The target is a metalloregulator ArsR/SmtB family transcription factor from Gordonia rubripertincta.

Target sequence: MDAFEAIADPTRRALVERLAQRPARVVDLAAEHPVSRPAISRHLRVLGEAGVVAAVDHGRERHYELVSGGLAPVRDWLDGLASGATQPFGEHHLVS

Starting minibinder sequence: MSSLSKEELAEKYFNSDDPKVLAQFYSTALFVYGIPHAKGERQKRLAIELARRYRRRLRETGDEEAERLLEEFVSRTPSARRFYERVEREEEQ

Predicted structure:
Amino acid sequence: MDAFEAIADPTRRALVERLAQRPARVVDLAAEHPVSRPAISRHLRVLGEAGVVAAVDHGRERHYELVSGGLAPVRDWLDGLASGATQPFGEHHLVS
Amino acid sequence: MSSLSKEELAEKYFNSDDPKVLAQFYSTALFVYGIPHAKGERQKRLAIELARRYRRRLRETGDEEAERLLEEFVSRTPSARRFYERVEREEEQ
């Protein structure tokens, strides 16, 4: 799953926004959101597979944090579309 | 080993006329562009124009549920709200 699809879900976006403030454990996220621990863990796995978040062990506790540059693939893609909006690219026949 | 090429992503999201896809794309763009980063004013202007293009396409669908989902997302997502407000101020031509 790419980063764009990983953050298309509103719950996953809320988790990303929360983790942008500071790292958190699953128990912390579950206490802050109306989402069960298993659901939080599943969302974090999806985000991790997309490279958006990472698990880091601090002693016996697993914390999740936002990967620096983890959203860059999505941003770079959007920037490319924005720049290409004034140039013909793969779309010039479909606009007719 | 990427999952989708730039062309495949464009066809799936950028060129779609499906109201749910447009809302999903616009919400994601608002979120990504709403997170602070170091970019020049030219790039920010281009991002706003792209977002406005998608906002108009979504509005043209007339799909009330897609519009409601977008507004709920913005209301719950502070990082997206600032960029959303700039996009919605289209009268600054």
């Amino acid at each position: 799953m790419d980063a764009f699809e990983a953050i298309a879900d509103p719950t996953r976006r809320a988790l990303v926004e929360r983790l942008a403030q500071r790292p958190a454990r699953v128990v912390d996220l579950a206490a802050e959101h109306p989402v069960s621990r298993p659901a939080i863990s599943r969302h974090l796995r999806v985000l991790g597979e997309a490279g958006v978040v990472a698990a880091v062990d601090h002693g016996r506790e697993r914390h999740y944090e936002l990967v620096s540059g983890g959203l860059a693939p999505v941003r770079d893609w959007l920037d490319g579309l924005a720049s290409g909006a004034t140039q013909p690219f793969g779309e010039h026949h479909l606009v007719s | 080993m990427s999952s989708l090429s730039k062309e495949e992503l464009a066809e799936k999201y950028f060129n779609s006329d499906d109201p749910k896809v447009l809302a999903q794309f616009y919400s994601t763009a608002l979120f990504v562009y709403g997170i602070p980063h170091a970019k020049g004013e030219r790039q920010k202007r281009l991002a706003i124009e792209l977002a406005r293009r998608y906002r108009r396409r979504l509005r043209e669908t007339g799909d009330e549920e897609a519009e409601r989902l977008l507004e709920e997302f913005v209301s719950r997502t502070p990082s997206a709200r600032r960029f959303y407000e700039r996009v919605e101020r289209e009268e600054e031509q």

All structures and binding outcomes here are computed predictions rather than measurements.

The first mutant carries K39H and R53Y. In the starting binder, K39 sits in a loop and grazes the target's R75, while R53 on helix 3 just reaches the target's A85. Computationally, this mutant binds less favorably than the starting design, which remains the running best. It cannot be placed on the target with confidence, so there are no new contacts to tell us which substitution is responsible.

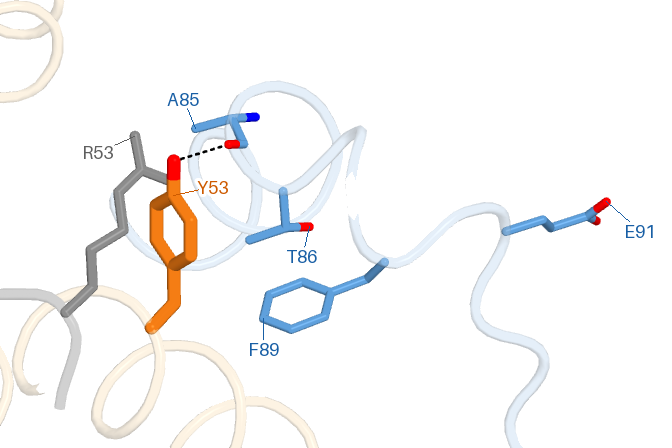
Binder substitution R53Y near target A85, T86, F89 and E91, with the old side chain in gray, the new one in orange and target residues in blue. Throughout, dashed lines are the polar contacts of just the one model drawn; a bond that most other predictions lack is treated as absent in the text.

P78E and S79A change neighbors on binder helix 5, where the proline rests against the target's E17 and the serine hydrogen bonds to it through the backbone. When the pair is introduced, predicted binding improves greatly, and the mutant becomes the running best. Both positions now make backbone hydrogen bonds to that glutamate. Binder S27 gains a hydrogen bond to target R13, binder F73 moves from R13 to target P10, and binder R76 joins it there. Proline has no amide hydrogen, so replacing it plausibly frees a donor for the carboxylate, though neither substitution is tested alone.

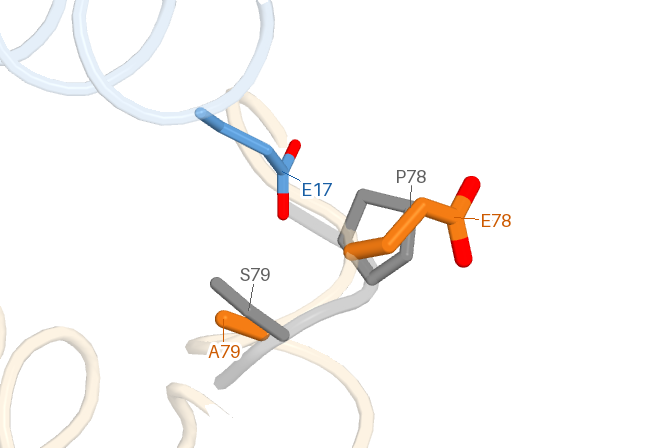
Binder substitutions P78E and S79A beside target E17.

On that background come A10E and A38V. Binder A10, on helix 1, brushes the target's W77, and A38, in a loop, has no lasting partner. Together the substitutions produce tighter modelled binding than the running best, and both are carried forward. E10 lies against target L81, V38 still makes no steady contact, and binder Q24 gains a hydrogen bond to the backbone of target A8. The glutamate's methylenes may supply reach that alanine lacks, although an indirect contribution from the valine is possible.

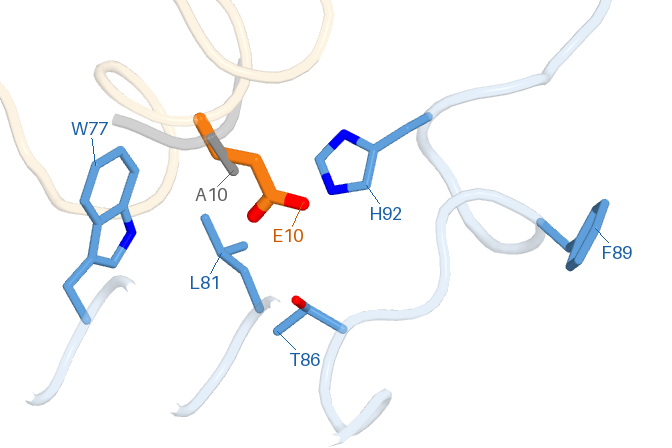
Binder A10E with target W77, L81, T86, F89 and H92.

The next mutant combines E10T, at that contact with target L81, and R76Q on helix 4, where the binder's arginine leans on target P10 and hydrogen bonds to target T11. Its predicted affinity decreases relative to the running best. T10 hydrogen bonds to target W77 instead of reaching L81, and Q76 only skims target P10, T11 and A14. The new bond apparently does not repay what the two shorter side chains give up.

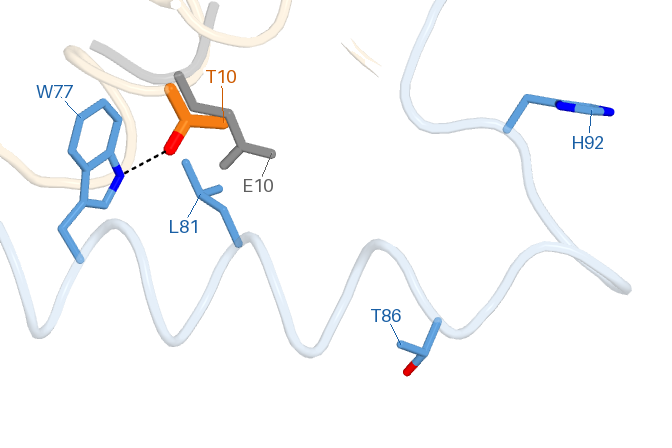
Binder E10T with target W77, L81, T86 and H92.

I35L and P36M lie in the loop after binder helix 2, where I35 has a glancing contact with target L71 and P36 has no consistent one. In comparison to the running best, the mutant shows essentially no change in computed affinity, and it is not kept. L35 lightly touches target V16, E17, A20 and L71, and M36 settles against target L71 and R75. Added loop flexibility might offset the extra packing, but the contacts alone do not explain the tie.

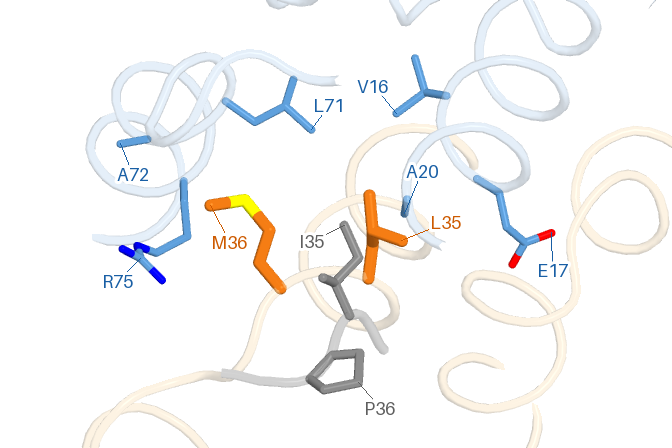
Binder I35L and P36M among target V16, E17, A20, L71, A72 and R75.

L9A shortens a helix 1 leucine that lies against target E5 and W77, and T77N replaces a binder loop threonine nestled among target R13, A14 and E17. The mutant is calculated to bind less well than the running best. A9 contacts target M1 and W77, while N77 hydrogen bonds to target R13 and the backbone of P10 but leaves A14 and E17. The lost packing probably outweighs the added polar bonds.

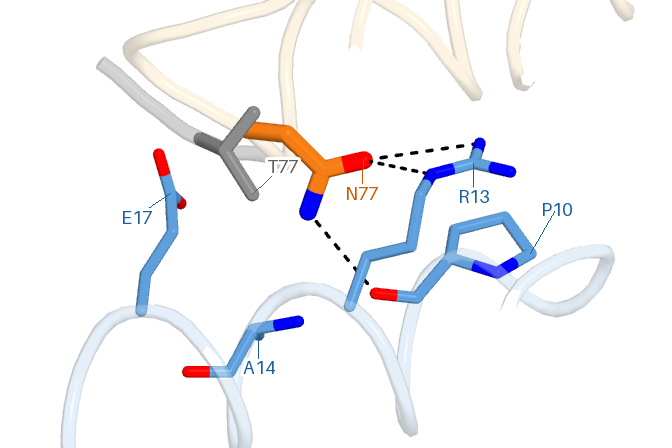
Binder T77N with target P10, R13, A14 and E17.

S27A and F31Y both fall on binder helix 2. S27 hydrogen bonds to target R13, and F31 sits against target I7, R13 and V16. When these substitutions enter the running best, predicted binding is severely weakened, and no reliable arrangement of the complex emerges. Removing the serine hydroxyl forfeits a hydrogen bond, and adding one to the ring may push a polar group into a largely nonpolar site; either could be the cause.

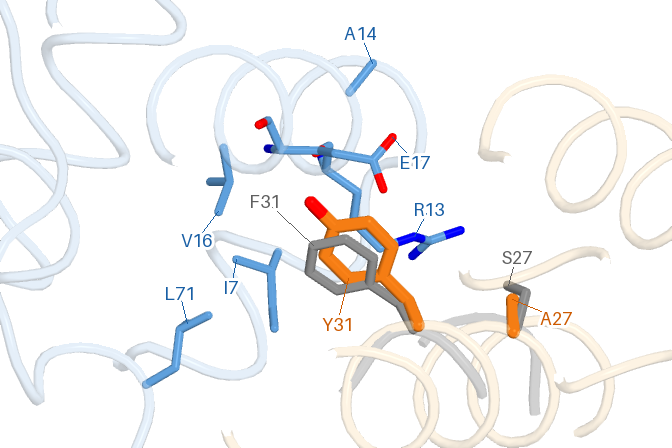
Binder F31Y and S27A, laid onto the earlier design's pose, with target I7, R13, A14, V16, E17 and L71.

K12L replaces the helix 1 lysine that forms a salt bridge with target E5, and V32A trims the helix 2 valine that meets target R75 and L78. The pair produces much looser computed binding than the running best. The binder's placement is uncertain, so I can only infer that losing a charge pair, opening a cavity in the interface, or both, accounts for the drop.

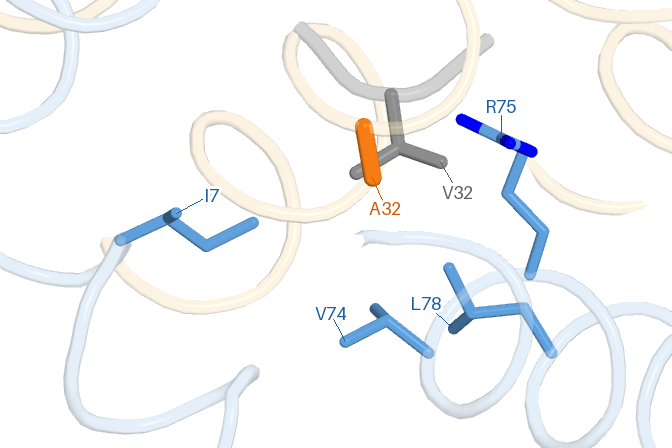
Binder V32A with target I7, V74, R75 and L78.

Next are A29E and Q43M. Binder A29, on helix 2, is in contact with target L78, and Q43, on helix 3, is marginally in reach of target D79. This mutant's expected affinity falls far below that of the running best, and it has no well-defined bound position. A likely difficulty is fitting a larger, charged side chain against a leucine, though the methionine's share is unknown.

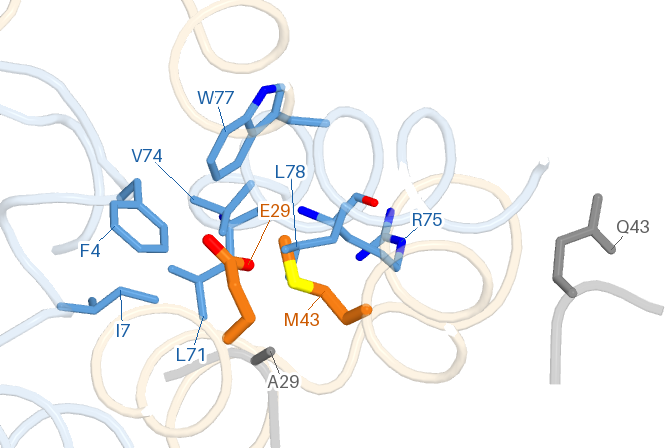
Binder A29E and Q43M, laid onto the earlier design's pose, with target residues including F4, I7, W77 and L78.

F73H alters the helix 4 ring that rests on target P10, and A79E alters a helix 5 residue whose backbone bonds to target E17. Against the running best, the mutant shows a large loss of predicted affinity. Both contacts survive, and binder S3 picks up target D2, but E79 now presses its own negative charge close to target E17. Repulsion is a reasonable explanation, perhaps compounded by histidine being a more polar partner for proline.

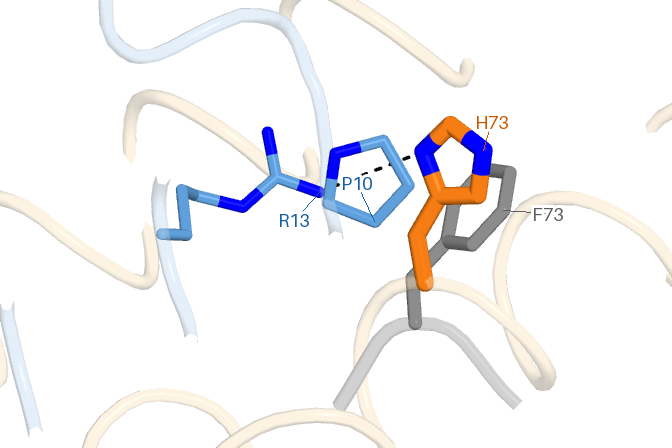
Binder F73H with target P10 and R13.

K6F and T77D follow. Binder K6, on helix 1, lies along target W77, and binder T77 contacts target R13, A14 and E17. Computationally, this mutant compares very unfavorably with the running best, and its docking is too uncertain to read. An aspartate here would sit near target E17 and, like the earlier asparagine, lacks threonine's methyl group. Both features could hurt, as could the phenylalanine.

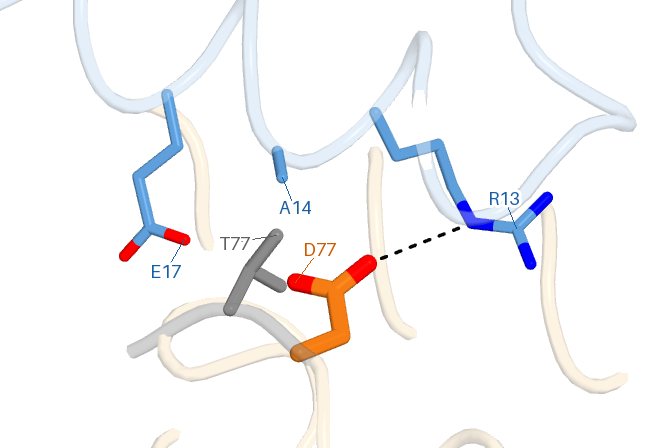
Binder T77D with target R13, A14 and E17.

L9R revisits the binder leucine against target E5 and W77, and I35T the loop residue that grazes target L71. With both placed in the running best, modelled binding is weakened. R9 forms a salt bridge with target D2 and contacts F4 and W77, but binder Q24 loses its bond to target A8 and binder L46 comes off target A82. The new charge pair seems to come at the expense of fit elsewhere.

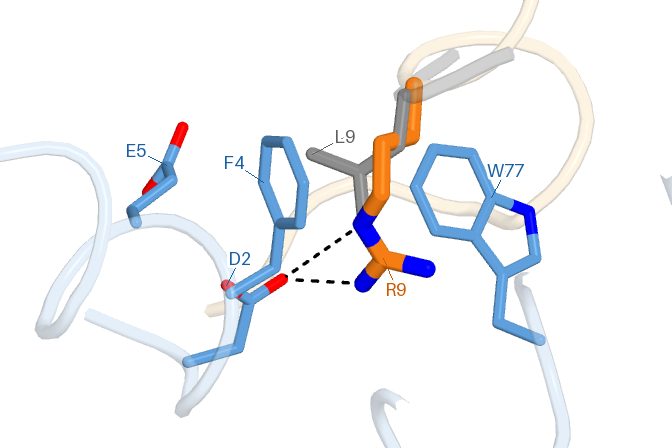
Binder L9R with target D2, F4, E5 and W77.

F25Q changes a helix 2 phenylalanine seated among target F4, W77 and L78, and Q43Y changes the binder glutamine at the fringe of target D79. These substitutions produce far looser predicted binding than the running best, with no dependable model of the complex. A polar amide is presumably a poor replacement for a ring in so hydrophobic a patch, although the tyrosine may contribute.

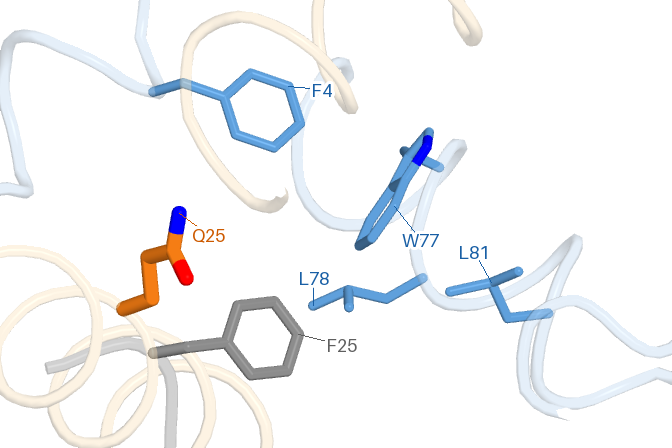
Binder F25Q with target F4, W77, L78 and L81.

L9S and L50A replace two binder leucines, the first against target E5 and W77, the second on helix 3 against target L81 and A82. The mutant's computed affinity decreases sharply from the running best. S9 holds no stable contact, A50 scarcely reaches A82, and the binder shifts, taking its K6 off target W77 and its Y13 off target E5. The leucines probably help hold the binder in register, though their roles cannot be separated here.

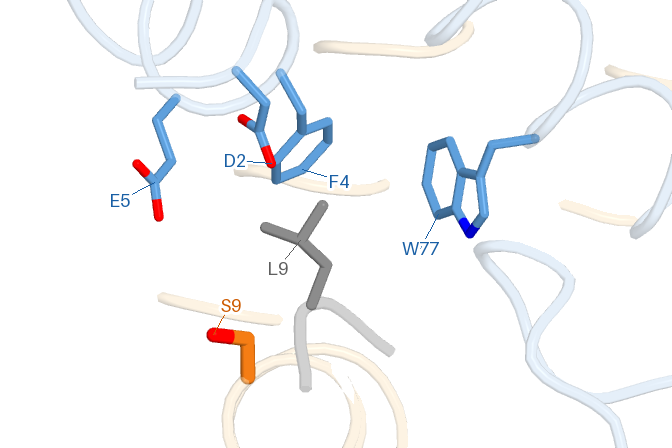
Binder L9S with target D2, F4, E5 and W77.

L4A affects a loop residue near the binder's N terminus that brushes target E5, and V32L enlarges the valine facing target R75 and L78. Compared with the running best, the mutant shows a steep loss of modelled affinity. A4 has no steady partner. L32 extends to target L71 and V74 as well, but binder A29 loses target L78 and binder F31 loses target I7. The leucine may be wedging its neighbors on helix 2 away from the surface.

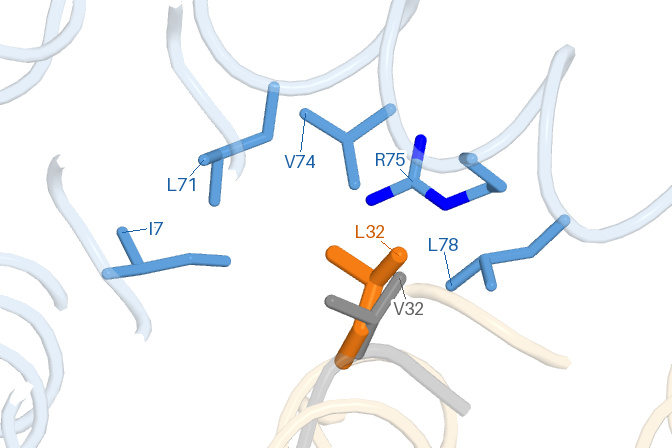
Binder V32L with target I7, L71, V74, R75 and L78.

F25L and L50P return to the binder ring among target F4, W77 and L78, and the binder leucine on target L81 and A82. The mutant is predicted to bind much less favorably than the running best. L25 no longer reaches L78, and although P50 keeps both partners, the binder moves, and its L9, E10 and Q24 each lose an interaction. A smaller side chain at 25 and a proline straining helix 3 are both credible causes.

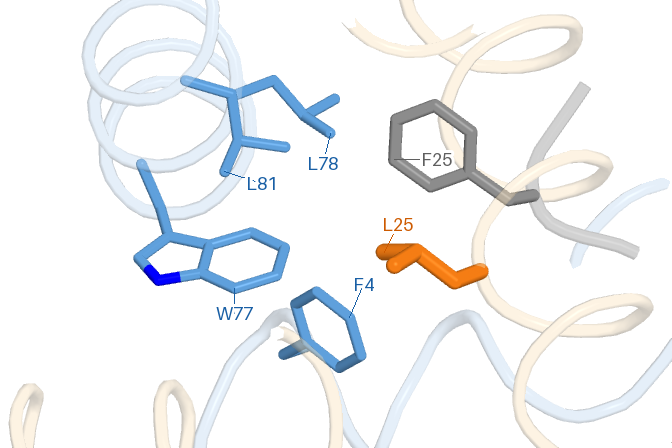
Binder F25L with target F4, W77, L78 and L81.

V32Y puts an aromatic ring where the binder's valine meets target R75 and L78, and Q43L replaces the glutamine that skims target D79. When they are introduced into the running best, computed binding is greatly weakened. Y32 contacts target V74, R75 and L78, and L43 lies against D79, but binder Q24 loses its bond to target A8. Crowding at 32 would fit the leucine result, and covering an aspartate with a nonpolar group may add a cost.

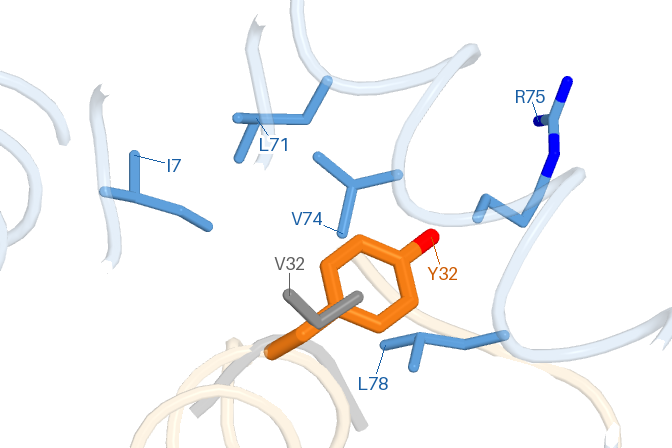
Binder V32Y with target I7, L71, V74, R75 and L78.

E10A restores alanine where the binder's glutamate touches target L81. It comes with K39P, at a loop lysine that now lies against the like-charged target R75 and forms a salt bridge with target D79. The pair produces looser predicted binding than the running best. A10 contacts target P88 in place of L81, and P39 has no persistent contact. Losing the salt bridge or the L81 contact seems to matter more than any relief of repulsion.

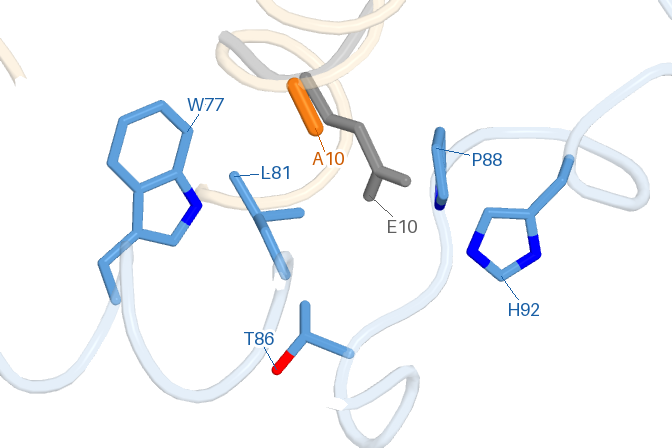
Binder E10A with target W77, L81, T86, P88 and H92.

The best design overall is the third mutant, which carries A10E, A38V, P78E and S79A. It is predicted to bind far better than the starting design, and its interface is modelled with confidence.

Final sequence: MSSLSKEELEEKYFNSDDPKVLAQFYSTALFVYGIPHVKGERQKRLAIELARRYRRRLRETGDEEAERLLEEFVSRTEAARRFYERVEREEEQ

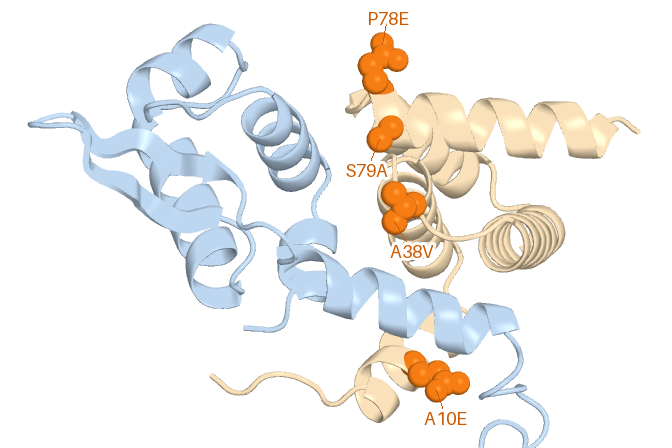
The whole final complex, with the target in pale blue, the binder in pale orange and side chains that differ from the start as orange spheres.

The predictions favor a binder that fits closely over the target's hydrophobic F4, I7, W77, L78 and L81, bearing in mind that every preference is inferred from paired substitutions. Binder helix 2 supplies the center, with phenylalanines at 25 and 31, a small alanine at 29, and valine at 32, where mutants with smaller and larger residues all fare much worse. Binder leucines at 9 and 50 flank this core, along with a side chain at 10 long enough to reach target L81.

Around the core, the models favor free backbone amides at binder 78 and 79 facing target E17, threonine at binder 77, and binder F73 and R76 against target P10. They also retain binder S27 bonded to target R13, and binder lysines 12 and 39 paired with target E5 and D79. They argue against acidic side chains at binder 77 or 79, polar groups in the core, proline within helix 3, and extra bulk that gains local contacts while displacing its neighbors.